# A nanobody against a putative pre-16S rRNA nuclease

The target was a putative pre-16S rRNA nuclease from Candidatus Daviesbacteria.

Target sequence: MKYLGVDFGLKKIGLAISEGSFATPFEVLHIKNKKDALQKILQVVEKEEINEIIMGLPDSGIRFKILKFANKLRLIASVKIVEETLTSHNAKRQMIETGLGKKKRTEEDAYSAALILQDYLDNL

Starting nanobody, numbered sequentially: QVQLVESGGGLVRTGGSLRLSCAASGSISFNYIFKWYRQAPGLQREWIATITPDGIIVYASSVEGRFTGSRENEETVYLYLNNLEPEDTAVYYCEVRQGRNGPSYWGQGTQVTVSS

All structures and binding outcomes here were computed rather than measured.

## CDR2 and CDR3

The first mutant was Asp54→Ser + Ile57→Phe, in the binder's CDR2. Asp54 had formed a salt bridge with target Lys72, and Ile57 a backbone hydrogen bond with target Gln39. The pair was predicted to be tolerated, leaving the starting design as the incumbent, the best so far. Ser54 found no stable partner and Phe57 only grazed Gln39, suggesting that neither original bond was essential.

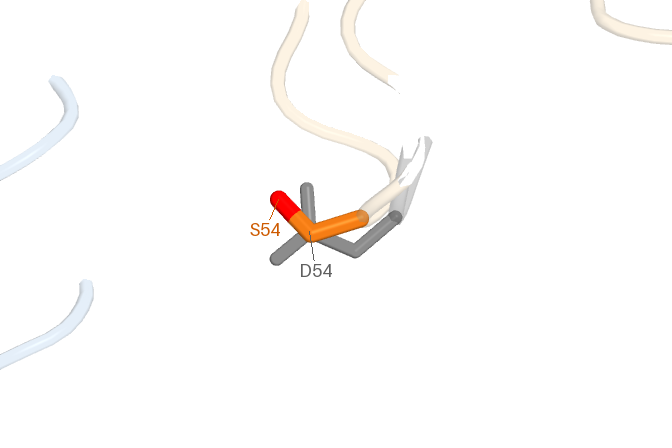
Asp54→Ser, with the old binder overlaid on the new pose, the old side chain gray and the new orange; target residues, blue in other close-ups, are too distant to appear. Only one of the repeated predictions is pictured each time, with dashes for its possible hydrogen bonds; the description keeps to bonds found in a majority of the models.

Ile56→Asp + Tyr59→Met replaced an isoleucine resting against target Leu38 and a tyrosine whose backbone hydrogen-bonded to target Gln43. The mutant scored level with the incumbent and was not kept. Met59 retained the backbone bond, while Asp56 formed a salt bridge with target Lys72, perhaps offsetting the lost hydrophobic contact.

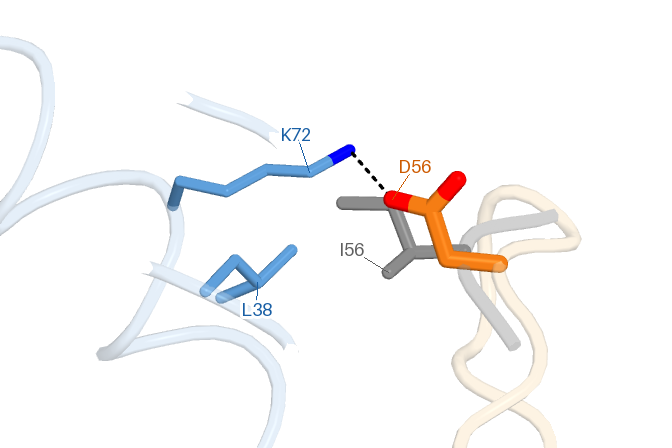
Ile56→Asp, with target Leu38 and Lys72.

Ile57→Met + Arg100→Leu revisited the backbone link to target Gln39 and altered CDR3, where Arg100 had hydrogen-bonded to the backbone of target Arg74 and lain against Ile76 and Ala77. The prediction was essentially unchanged, and the incumbent stayed. Met57 only brushed Gln39, and Leu100 covered target Ile76, Ala77 and Ser78, so arginine seemed dispensable.

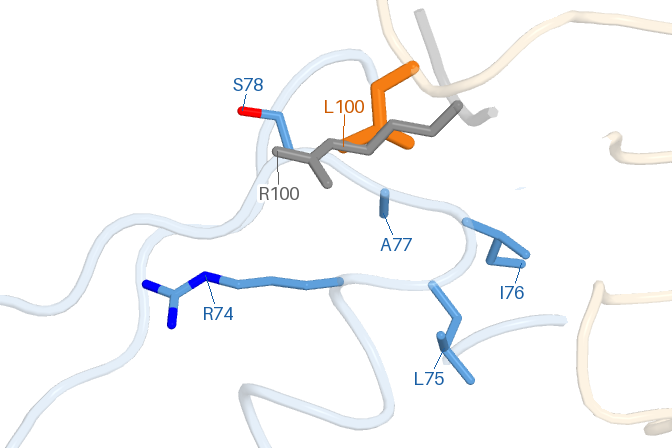
Arg100→Leu, with target residues Arg74 through Ser78.

Arg100→Asp reversed the charge at that same CDR3 position. It scored far below the incumbent, and no reliable pose emerged. A carboxylate may have suited the nonpolar surface of target Ile76 and Ala77 poorly, although there were no dependable contacts to confirm this.

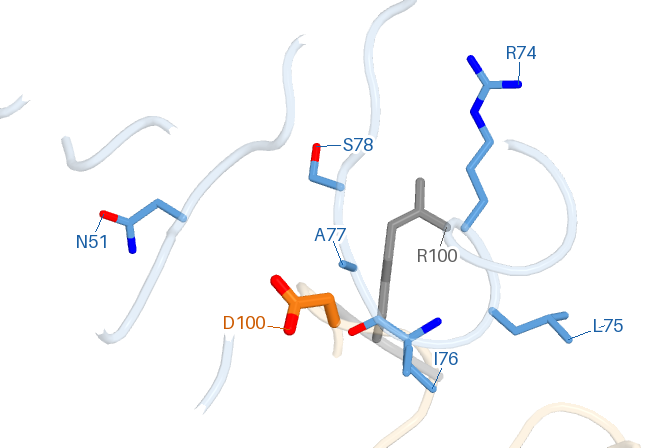
Arg100→Asp, with target Arg74, Ile76, Ala77 and neighbors.

## The flanks of CDR2

In Thr50→Trp + Tyr59→Gln, the threonine had hydrogen-bonded to target Glu46, and the tyrosine's backbone to target Gln43. The combination was predicted to be severely damaging. The binder could not be placed with confidence; tryptophan was plausibly too bulky, but the two mutations were not separated.

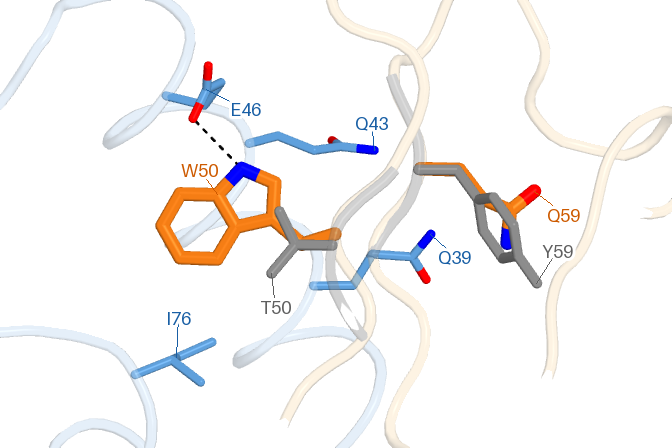
Thr50→Trp + Tyr59→Gln, with target Gln39, Gln43, Glu46 and Ile76.

Asp54→Ser + Val58→Ala removed the salt bridge to target Lys72 and shortened a valine that touched target Gln39, Leu42 and Gln43. It came out even in the prediction and was set aside. Ala58 still met Leu42 and Gln43, and binder Thr50 now reached Leu42. However, binder Ile33 and Arg100 left target Ile76, so gains and losses may have cancelled.

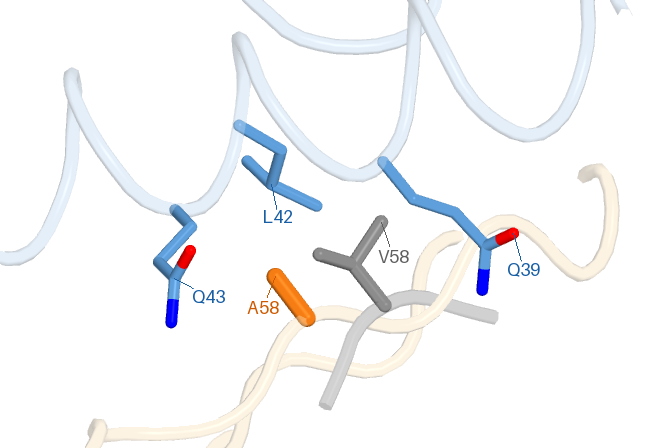
Val58→Ala, with target Gln39, Leu42 and Gln43.

Thr50→Lys + Val58→Thr changed both the hydrogen-bond partner of target Glu46 and the valine against target Leu42. This mutant came out far behind in the prediction, with no trustworthy pose. Lysine could in principle pair with glutamate, but it may have been too long here, and the added polarity at 58 could also have contributed.

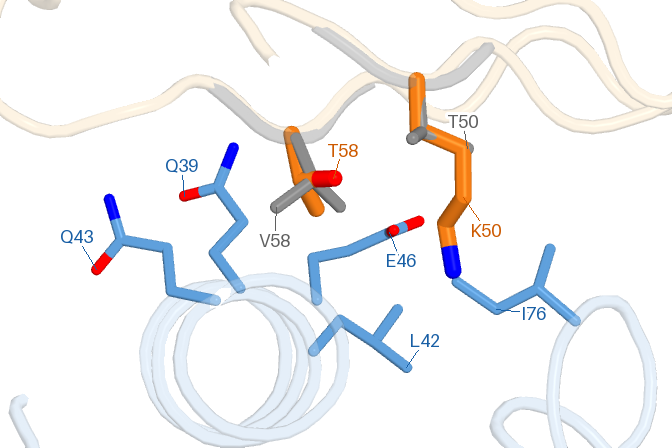
Thr50→Lys + Val58→Thr overlaid on the earlier design's pose, with target Gln39, Leu42, Gln43, Glu46 and Ile76.

## The three CDRs at the helical face

Ile33→Leu + Gly55→Asp altered a CDR1 residue lying against target Ile76 and a CDR2 glycine with no stable contact. The mutant scored above the incumbent and replaced it. Leu33 stayed on Ile76, and Asp55 had no steady partner. Binder Ile56 gained target Lys35 and Gln39, and binder Ser61 hydrogen-bonded to target Lys47, while the Lys72 salt bridge was among the contacts lost. The benefit may have been indirect and could not be assigned to either mutation.

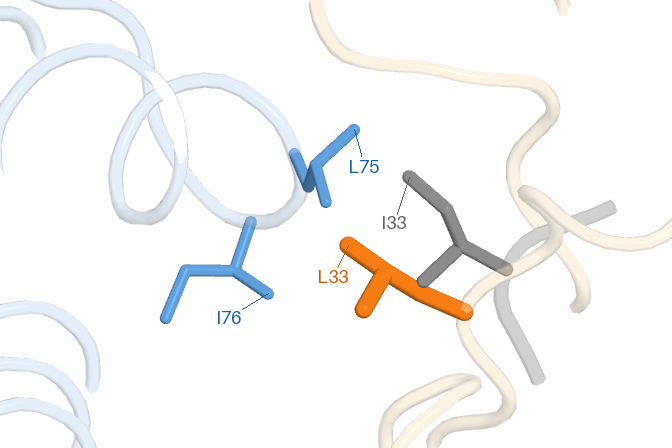
Ile33→Leu, with target Leu75 and Ile76.

Tyr59→Leu changed only the residue whose backbone held target Gln43. It was predicted to be damaging. That bond survived, but binder Thr50, Ile56 and Val58 each lost some packing. Since methionine had been tolerated in an earlier pair, leucine's branched shape may have disturbed its neighbors.

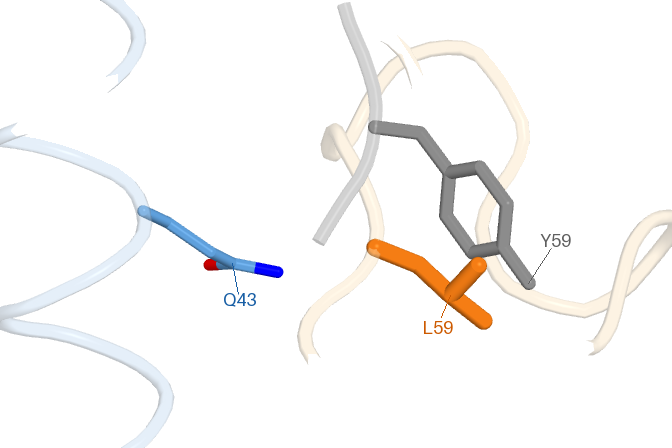
Tyr59→Leu, with target Gln43.

Thr50→Lys + Tyr59→Phe + Arg100→Leu replaced residues contacting, respectively, target Glu46, Gln43, and Ala77 with Ser78. The triple mutant scored far below the incumbent and gave no credible pose. Leu100 had been tolerated before and Phe59 was conservative, making Lys50 the likeliest cause, though not a proven one.

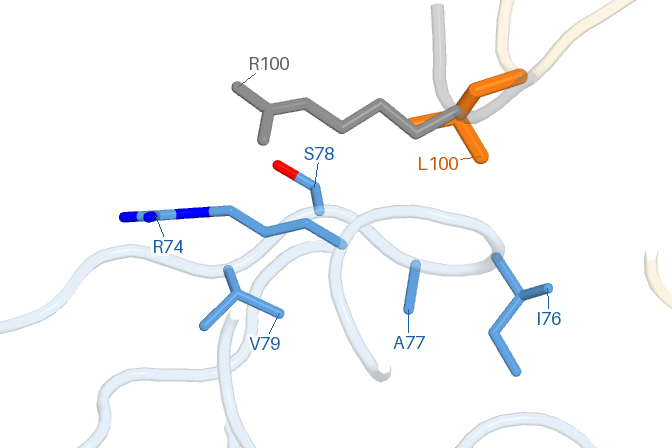
Arg100→Leu, with target Arg74, Ile76, Ala77, Ser78 and Val79.

Val58→Ala, now alone, trimmed the side chain facing target Gln39, Leu42 and Gln43. It was predicted to be advantageous and was carried forward. Ala58 kept Leu42 and Gln43, binder Thr50 reached Leu42, binder Lys35 packed against target Glu46, and the Lys72 salt bridge returned, although binder Leu33 and Thr52 left target Ile76. The smaller residue probably let the binder settle closer to the helix. Its earlier neutral showing had involved a different background and an accompanying Ser54.

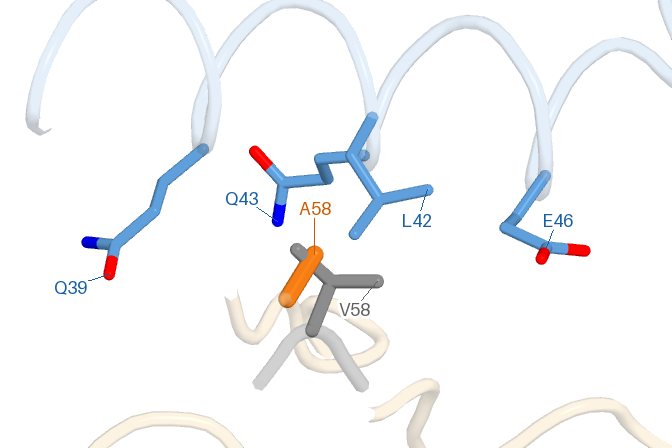
Val58→Ala, with target Gln39, Leu42, Gln43 and Glu46.

Thr50→Asp replaced a threonine that by now touched target Leu42 as well as bonding to Glu46. The mutant came out far behind in the prediction, and its pose was unreliable. Aspartate would probably repel Glu46. With the tryptophan and lysine mutants, this suggested a site suited to a small, uncharged side chain.

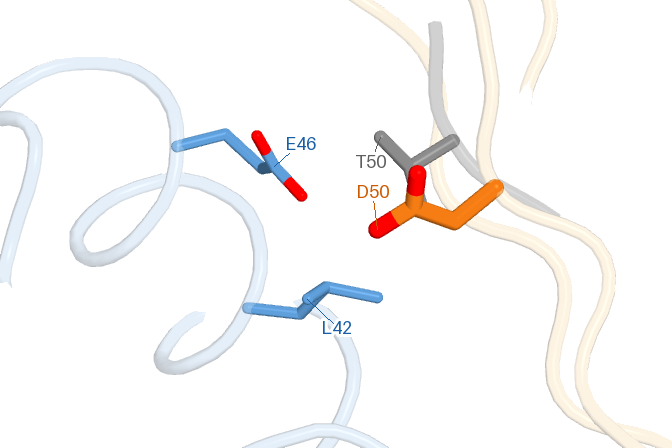
Thr50→Asp, with target Leu42 and Glu46.

## The loop tips

Thr52→Ser + Gly99→Val changed a CDR2 threonine that only grazed target Leu42 and a CDR3 glycine lacking a steady partner. The pair came out ahead in the prediction and became the incumbent. Ser52 just brushed target Leu75 and Ile76, whereas Val99 lay against Leu75, Ile76 and Ala77. Covering this hydrophobic patch was the likely benefit, though valine was never tested alone.

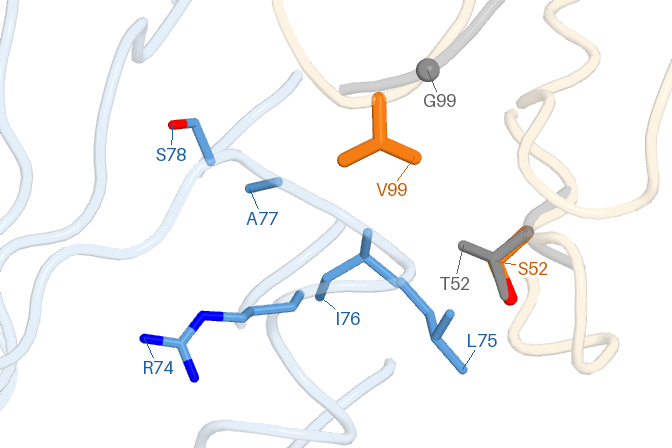
Thr52→Ser + Gly99→Val, with the old binder overlaid on the new pose and target Arg74 through Ser78.

Asn31→Pro replaced a CDR1 residue in faint contact with target Leu75. It was predicted to be tolerated, without gain, and was not adopted. Pro31 packed against Leu75, but binder Val99 lost target Ile76 and Ala77, apparently trading one hydrophobic contact for another.

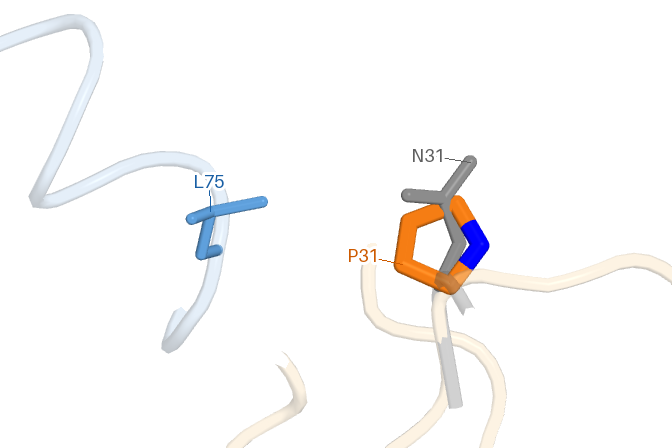
Asn31→Pro, with target Leu75.

Ile56→Thr shortened a side chain spanning target Lys35, Leu38, Gln39 and Ile76. The mutant scored below the incumbent. Thr56 kept Leu38 and Gln39 and gained Leu42, but lost the target's Lys35 and Ile76. It probably covered less nonpolar surface without the compensating salt bridge that Asp56 had made.

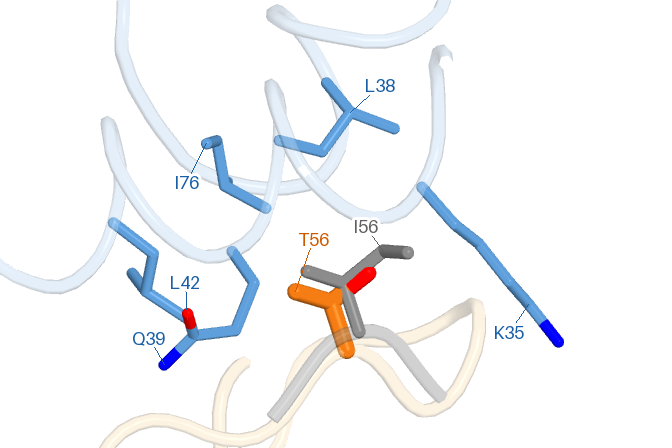
Ile56→Thr, with target Lys35, Leu38, Gln39, Leu42 and Ile76.

Asn31→Pro + Pro53→Ser + Arg100→Ala changed two residues skimming target Leu75 and an arginine now close to the like-charged target Arg74. The combination was predicted to be advantageous and was kept. Binder Pro31 and Phe30 packed against Leu75, Ile57 regained its backbone bond to target Gln39, and neither Ser53 nor Ala100 made stable contact. Pro31 alone had been neutral, so relief of charge repulsion may have helped, though Ser53 could also have contributed.

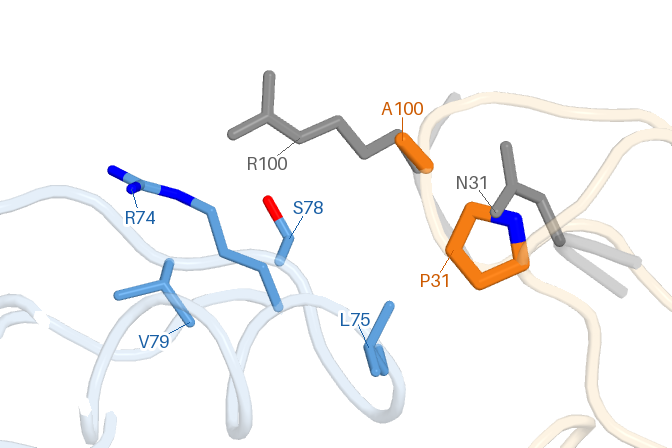
Asn31→Pro and Arg100→Ala, with target Arg74, Leu75, Ser78 and Val79.

## The interface as a whole

That mutant was the best overall, scoring far above the start with a confidently predicted interface. It carried Asn31→Pro + Ile33→Leu + Thr52→Ser + Pro53→Ser + Gly55→Asp + Val58→Ala + Gly99→Val + Arg100→Ala.

Final sequence: QVQLVESGGGLVRTGGSLRLSCAASGSISFPYLFKWYRQAPGLQREWIATISSDDIIAYASSVEGRFTGSRENEETVYLYLNNLEPEDTAVYYCEVRQVANGPSYWGQGTQVTVSS

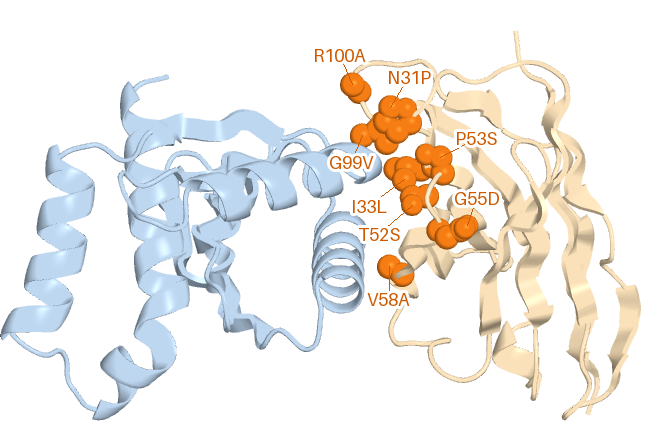
The final complex, with the target pale blue, the binder pale orange and side chains differing from the start as orange spheres.

Along the target helix from Lys35 to Glu46, the predictions favored a small, neutral hydrogen-bonding residue at binder position 50, with binder Lys35 and Trp47 also engaging Glu46. They preferred alanine at 58 against target Leu42 and Gln43, and isoleucine over threonine at 56. Binder residues 57 and 59 supplied backbone bonds to target Gln39 and Gln43.

At target Leu75, Ile76 and Ala77, the favored designs offered nonpolar side chains: Phe30, Pro31 and Val99. Position 100 needed no contact, and the best design left it small and uncharged. The predictions argued against aspartate at 100, leucine at 59 and, most consistently, bulky or charged residues at 50.